A surface that mixes greasy patches with charges of both signs is an awkward thing to bind. A partner has to cover the hydrocarbon without stranding a charged group away from water. That was the problem posed by a site on the UPF0102 protein HQ494_13995 from Alphaproteobacteria, where a helix lies beside a strand and loops bearing aspartate and arginine.

The target sequence, possibly one domain of the protein: MAPTAKPAKQKAWRLGHVAELFATWRLRLKGYRIITRRFRSRVGEIDIIARRGDVLVFIEVKARRDAATAAHAISARQKRRITRTAQVFVQAHPSLALMDQRFDAILVSPRRWPVHLVDAWRPGL

The starting binder, a 113-residue nanobody: QVQLVESGGGLVQPGRSLRLSCAASGYTISTYRVAWYRQAPGKQRELVASIVLFGTTKYADSVKGRFTISRDNGKNTVYLQMNSLKPEDTAVYYCNVPRFDYWGQGTQVTVSS

The predicted pose of the binder on its target:
Amino acid sequence: MAPTAKPAKQKAWRLGHVAELFATWRLRLKGYRIITRRFRSRVGEIDIIARRGDVLVFIEVKARRDAATAAHAISARQKRRITRTAQVFVQAHPSLALMDQRFDAILVSPRRWPVHLVDAWRPGL
Amino acid sequence: QVQLVESGGGLVQPGRSLRLSCAASGYTISTYRVAWYRQAPGKQRELVASIVLFGTTKYADSVKGRFTISRDNGKNTVYLQMNSLKPEDTAVYYCNVPRFDYWGQGTQVTVSS
């Protein structure tokens, strides 16, 4: 497994990791408590799971060179995958099951403060 | 915009059952918390039951074991099954979506001999 076989993938991984760190920092400044990062299940992955008060928030972090491009980055398929993964998380954490659930996005781009899009999508059928 | 329409209220004898419906239009609100509240004459509005996105329910102590909240995502509707009704359950029942602060117009339930 050569970590440098595809430089674009390696660079994208590092940008995504840095973007997650900035997203975590932004959330803490806004009073959120991080419950977990990169929660994985057989049905998908969620970048950040956090809480503030009685709201449990499932957060997708998008790292793009341009904020406008980042705003269009979450497909309907990704939203469904994230929603299913959130359900798995809640089933595994009954103490959080009565909290209100919300899906947010955090957009991270170079030379700009992270943009936190509260209630970025609503799970649908 | 969201519209909530309650139905299923009426006059019933103690010990009987009613099923209330809250039909939503405008958005798919079945994915957000939906609550039933009730208000008896001269009393404050109180929470009766709620259901959240992933189906966890909460009930007032006075109705636990007798009332059941449920959701039909295909019909965009939330239900309140009210069994073993008592005169103290007499009230106007309201459907509410706290996220948008929308309320239905209410449906009267009267439990009387």

All structures and binding changes here were computed by a prediction model, and none was measured. Numbering is sequential along each chain and follows no antibody scheme. Mutations always refer to the binder, and each candidate was built on, and compared with, the best design so far.

At the start, T31 and Y32 in the binder's CDR1 loop met target P123 and R122, while R33 formed a salt bridge with target D100. In CDR2, L53 lay against target Q101, F103 and P123, and F54 covered the helix at target A86, Q87 and V90. In CDR3, R99 paired with target D119 and F100 rested on target R122.

Swapping in Y32S/T56I gave a weaker predicted binder. Y32 had hydrogen-bonded to target R122, and T56 in CDR2 to the backbone of target A97. Serine has far less reach than tyrosine and isoleucine has no hydroxyl, but the model could not place this candidate reliably, leaving the cause open.

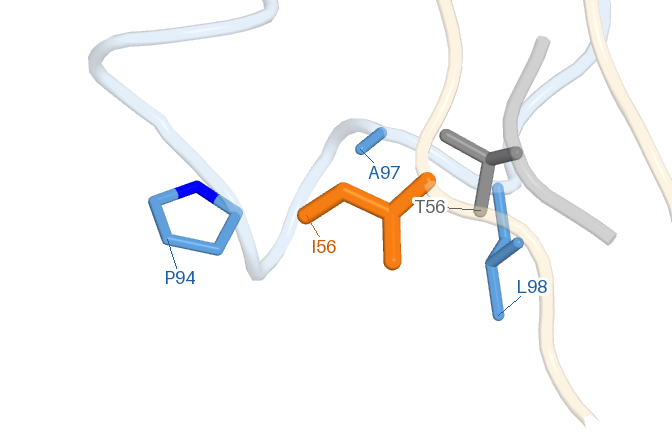
T56I near target P94, A97 and L98, with the old side chain gray, the new one orange and target residues blue. Each close-up shows one of several predicted models, with close polar atoms joined by dashes; the discussion ignores those that don't recur across predictions.

Per the model, binding after Y32D/L53R fell sharply. Charges replaced both the ring against target R122 and the leucine against target F103 and P123. No trustworthy pose emerged, though an arginine would plausibly be uncomfortable on that greasy patch.

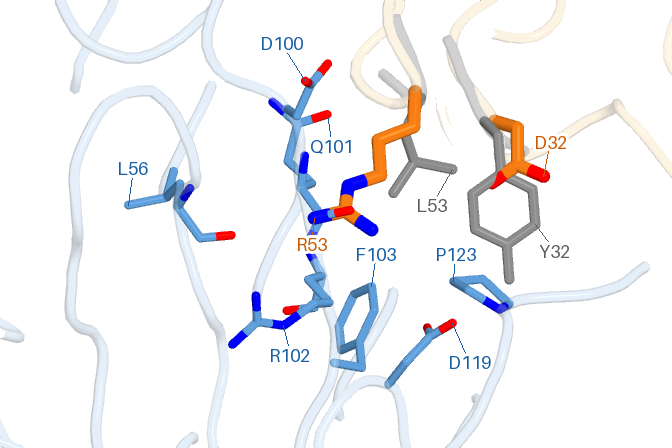
Y32D/L53R laid onto the earlier design's pose, near target D100, Q101, F103 and P123.

With T31V/F100V, predicted binding held about steady. V31 gave up threonine's hydrogen bond to the backbone of target P123 and leaned on target R122, which V100 no longer reached. Binder R33 also switched its salt bridge from target D100 to D54. The rearrangement brought no clear benefit and was not kept.

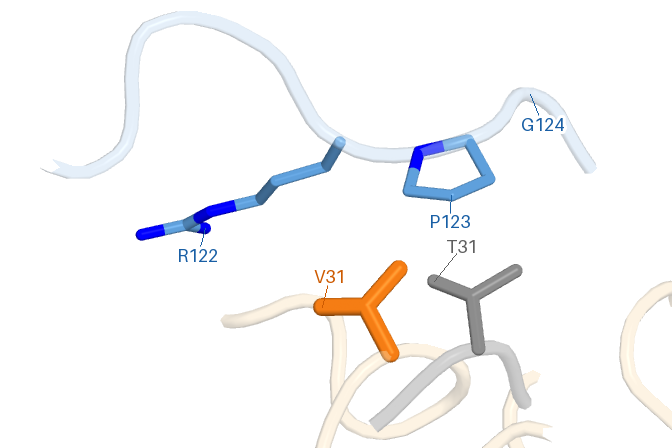
T31V beside target R122, P123 and G124.

The R33K candidate showed a large gain in predicted affinity. Like arginine, lysine hydrogen-bonded to the backbone of target L98, but it paired with target D54 and added a hydrogen bond between its own backbone and target D100. Binder R99 now bridged to D100 as well as D119. The slimmer lysine may have let both positive side chains settle among these aspartates, and it was carried forward.

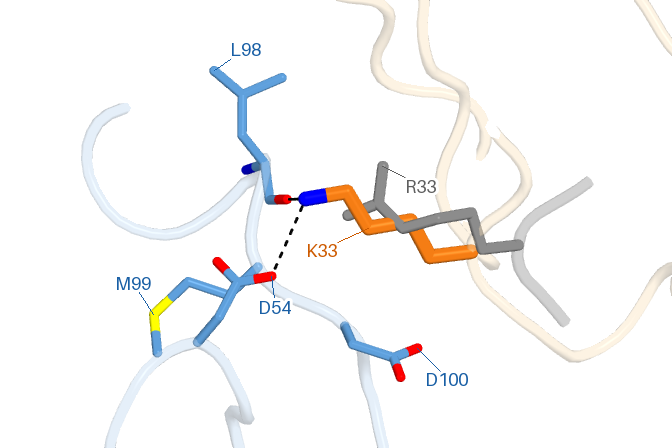
R33K among target D54, L98, M99 and D100.

The K33R/R99K mutations severely compromised predicted affinity. K33 and R99 had together engaged target D54, D100 and D119, and with their identities exchanged the model found no dependable arrangement. Net charge was unchanged, which suggests that the shape of each charged group mattered.

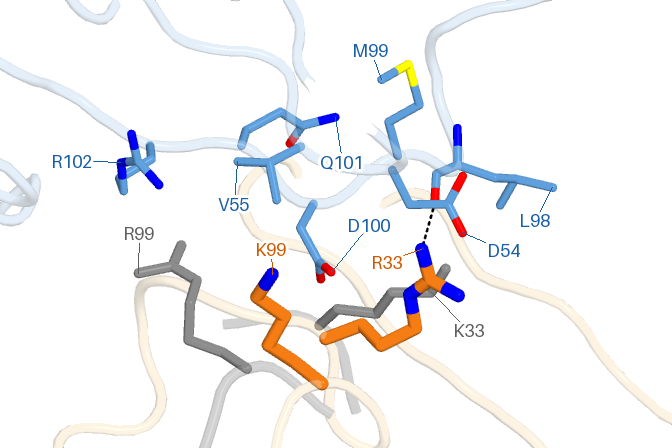
K33R/R99K near target D54, L98, D100 and R102.

Putting in Y32Q left the binder weaker in the model. Tyrosine had lain against target R122, whereas glutamine only grazed it and the nearby aspartates. Binder Y27 moved onto R122, but F54 lost touch with target T83. In this setting, the ring's packing was apparently not made good.

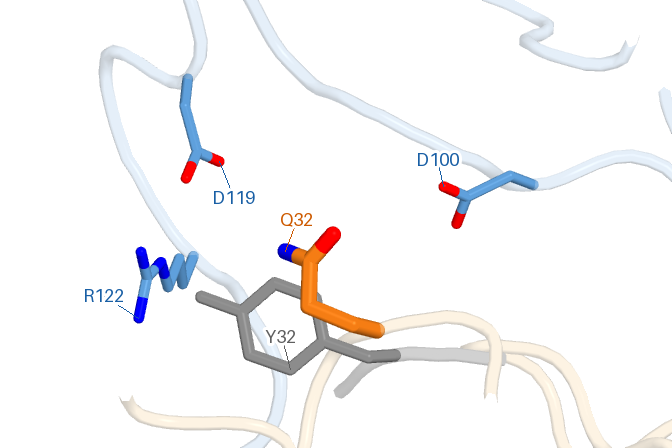
Y32Q near target D100, D119 and R122.

Modelled binding after V52T/T56Y moved upward. In CDR2, T52 kept valine's contact with target L98 but let go of Q101. Y56 stayed on target A97 and traded L98 for V90, spreading a broad ring over the hydrophobic side of the helix. That may have helped, although the mutations were not separated. Both entered the best design so far.

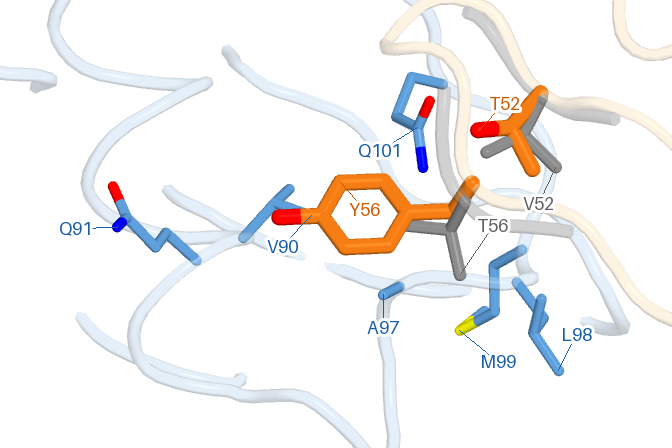
V52T/T56Y beside target V90, A97, L98 and Q101.

For L53F/Y56W, computed binding worsened greatly. F53 exchanged target Q101 for T83, and W56 extended to target P94. Across the interface, binder Y32 left target R122 and R99 lost its salt bridge to target D119. Enlarging both side chains at once may have levered the binder out of position.

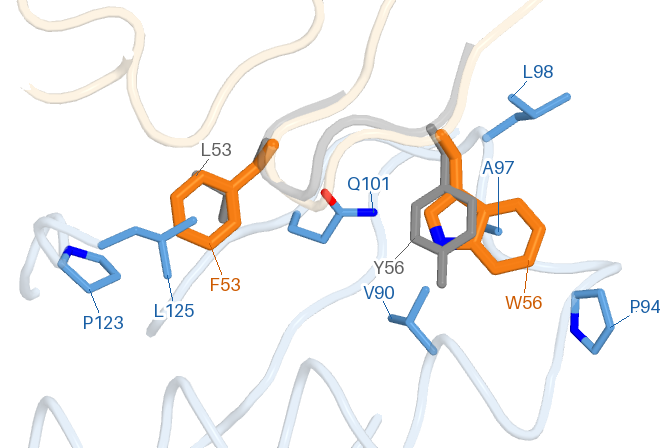
L53F/Y56W near target V90, P94, A97, Q101 and P123.

The L53M/F54Y candidate took a large loss in predicted affinity. L53 had sat on target Q101 and P123, and F54 had fitted against the helix from target T83 to V90. A more flexible chain or an added hydroxyl could have disturbed that fit, but the pose was too uncertain to tell.

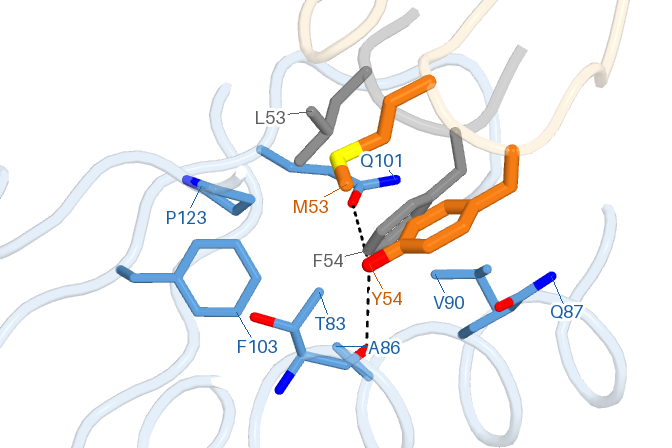
L53M/F54Y near target T83, A86, V90, Q101 and P123.

The Y32G/L53F mutations left predicted affinity roughly intact. Glycine abandoned target R122, but binder F100 packed there, perhaps compensating. F53 again shifted from target Q101 to T83 while keeping P123. Phenylalanine could evidently be accommodated here, so it probably did not cause the earlier L53F/Y56W loss by itself.

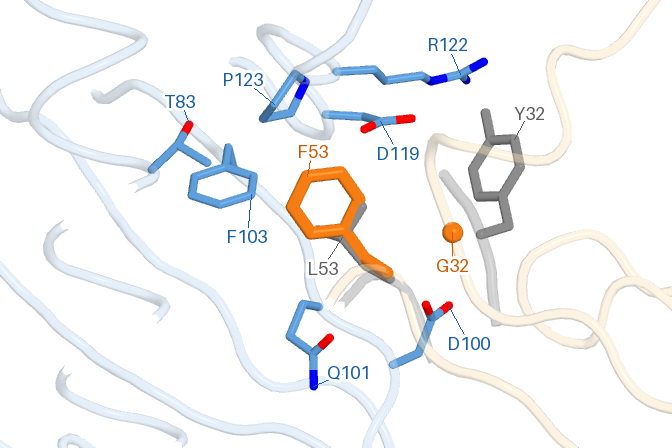
Y32G/L53F near target T83, Q101, R122 and P123.

Swapping in Y32R/L53F gave predicted binding much like that of the best design so far. R32 turned from target R122 to form salt bridges with D100 and D119, and F53 lay against target T83, F103 and P123. Binder R99 already served those aspartates, so another positive charge may have had little to add. Neither mutation was retained.

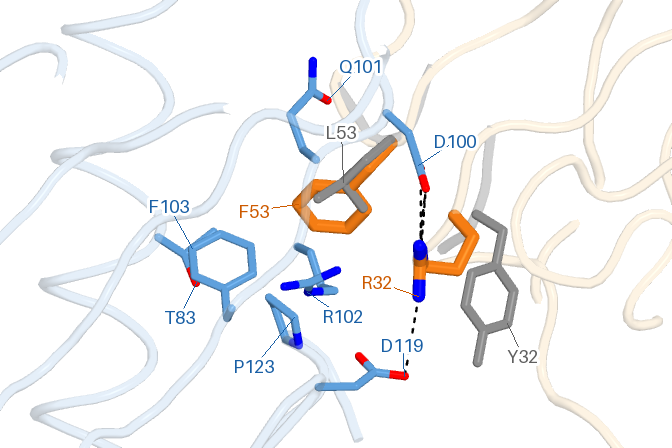
Y32R/L53F near target D100, F103, D119 and P123.

According to the model, T31E/Y32E sent binding steeply downward. E31 stayed on target P123 and made a backbone hydrogen bond to R122, while E32 replaced ring packing with a salt bridge to R122. However, binder K33 lost its backbone bond to target D100. Placing acids so near target D100 and D119 may have cost more than the new bridge repaid.

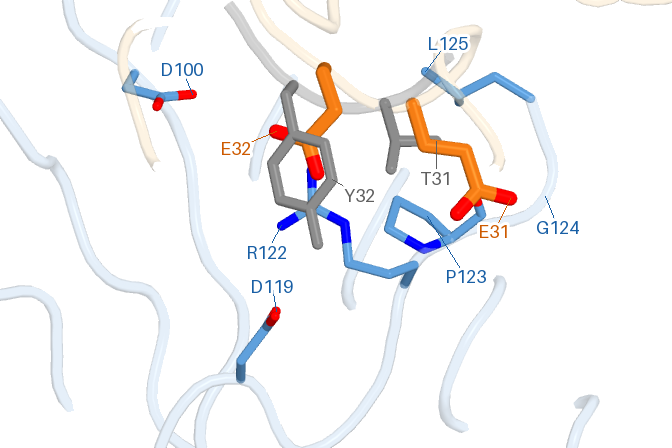
T31E/Y32E near target D100, D119, R122 and P123.

With Y32V/K58G, predicted binding improved. V32 left target R122 and only brushed D100, while G58 in CDR2 all but gave up lysine's contact with target L98. Binder Y27 took over R122 with both packing and a hydrogen bond, and R99 settled against target D100. The benefit may have come through these neighbours, though neither mutation can be credited alone. Both were carried forward.

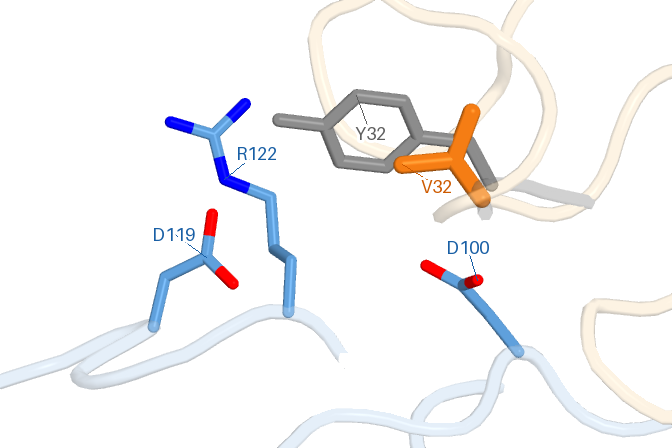
Y32V near target D100, D119 and R122.

The F54I/G55P candidate lost predicted affinity. I54 kept much of the helix contact and reached target F58, but left T83 and F103. Position 55 had no lasting contact before or after, and binder K33 lost its bridge to target D54. Either the smaller side chain or proline's stiffening of CDR2 could have been responsible.

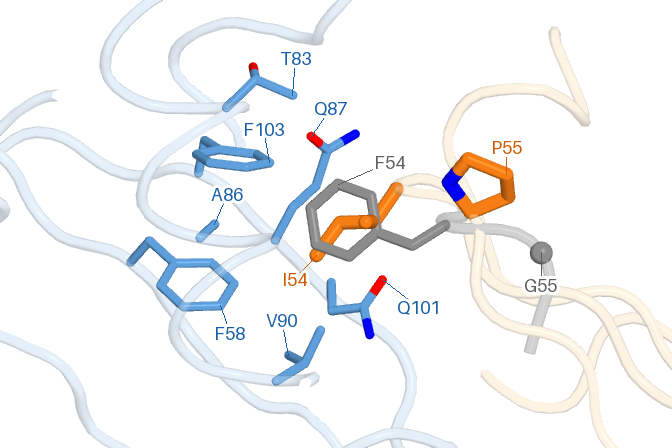
F54I/G55P near target F58, T83, Q87, V90 and F103.

The T31Y/Y56T mutations made little difference to predicted affinity. Y31 packed on target R122 as threonine had, while binder Y27 lost its hold there. T56 retreated from target V90 to L98, keeping A97. Tyrosine at 56 was therefore dispensable in this combination, but the best design so far stayed unchanged.

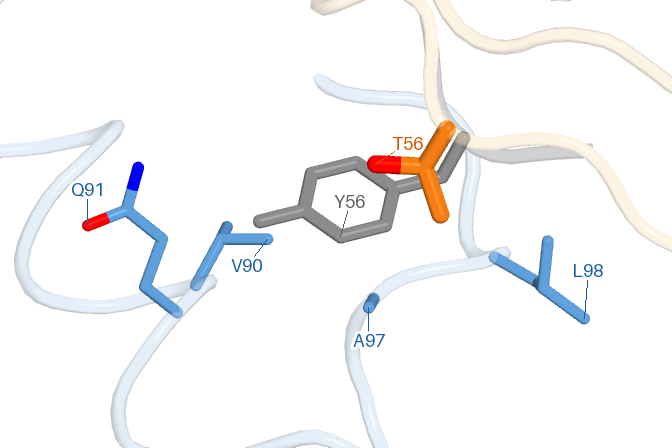
Y56T beside target V90, A97 and L98.

Introducing K33R/Y56T produced a weaker modelled binder. R33 reproduced lysine's contacts with target D54, L98 and D100, T56 again traded target V90 for L98, and binder Y27 lost its hydrogen bond to target R122. The contacts do not clearly explain the drop, though it agreed with the earlier preference for lysine.

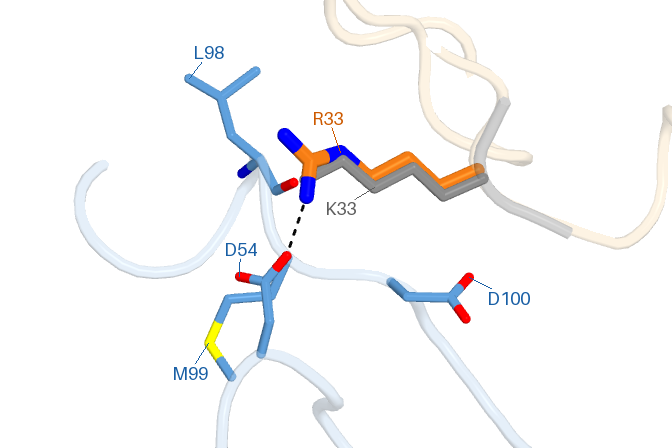
K33R among target D54, L98, M99 and D100.

Per the model, binding after S30G moved neither up nor down to any real degree. Serine and glycine both merely skimmed target L125 from the edge of CDR1. Binder Y27 lost its hydrogen bond to target R122, suggesting that this bond was not essential. Serine stayed.

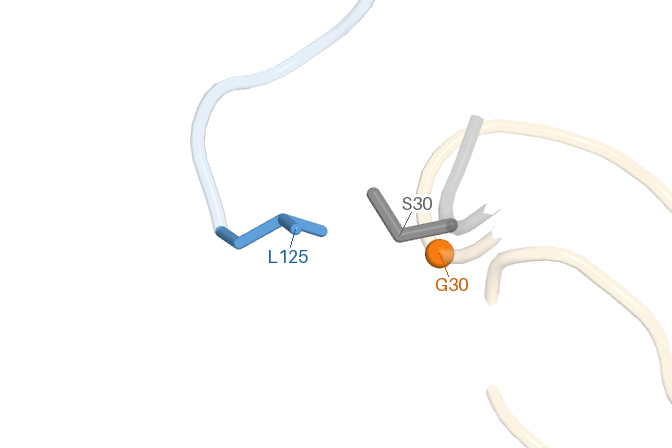
S30G beside target L125.

For V32I/L53Q, predicted binding deteriorated badly. I32, like valine, scarcely met target D100. Q53 gained hydrogen bonds to target D100 and the backbone of Q101, but surrendered leucine's packing on P123 and L125, and binder K33 lost its backbone bond to D100. Polar contacts seemed a poor exchange for hydrophobic cover, although isoleucine may have contributed.

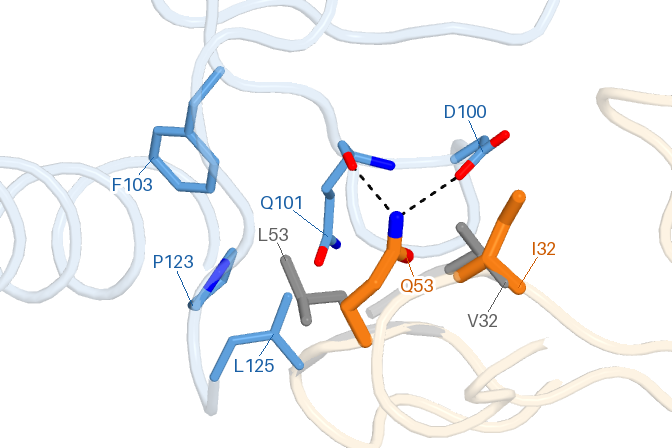
V32I/L53Q near target D100, Q101, P123 and L125.

The Y56V/R99S candidate showed a loss of predicted affinity. V56 slipped from target V90 to L98. S99 managed a hydrogen bond to target D100, but lacked arginine's salt bridges to D100 and D119 and its packing on R102. Since a small residue at 56 had been tolerated once, losing arginine was the likelier cause.

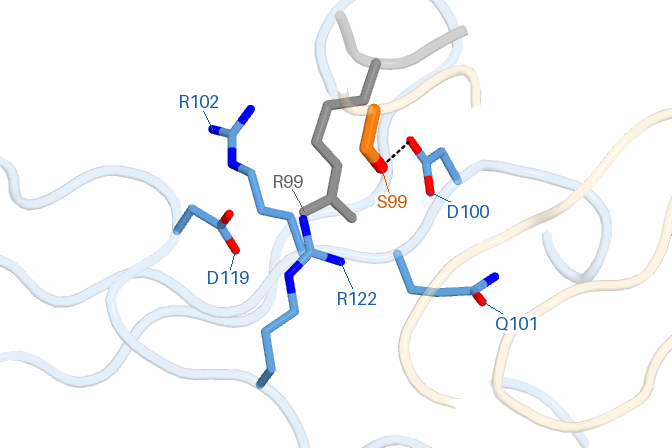
R99S near target D100, Q101, R102 and D119.

The best design overall carried Y32V/R33K/V52T/T56Y/K58G. It had a confidently modelled interface and was predicted to bind far better than the starting nanobody.

Its sequence: QVQLVESGGGLVQPGRSLRLSCAASGYTISTVKVAWYRQAPGKQRELVASITLFGYTGYADSVKGRFTISRDNGKNTVYLQMNSLKPEDTAVYYCNVPRFDYWGQGTQVTVSS

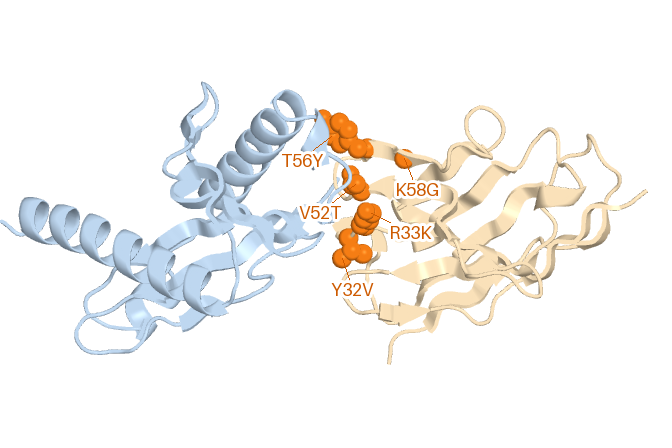
The final complex, with the target pale blue, the binder pale orange and side chains that differ from the start as orange spheres.

For this target, the predictions favor well-placed positive charge next to hydrophobic packing. The clearest preference is lysine at binder position 33, facing target D54 and D100, accompanied by arginine at 99 spanning target D100 and D119. In CDR2, they favor leucine at 53 over target P123 and L125, with phenylalanine sometimes tolerated, and phenylalanine at 54 against the helix and target F103. Tyrosine at 56 covers target V90 and A97, though the evidence that it is required is weaker. Target R122 appears to suit an aromatic neighbour, which Y27 supplies alongside T31 when position 32 is valine.

The predictions argue against exchanging the lysine and arginine, acids at 31 and 32, polar or charged residues at 53, enlarging 53 and 56 together, and isoleucine at 54 with proline at 55. Most of these warnings come from paired mutations, so they apply most firmly to the combinations tried. An extra salt bridge or hydrogen bond is no assurance of better predicted binding, particularly when it displaces existing packing.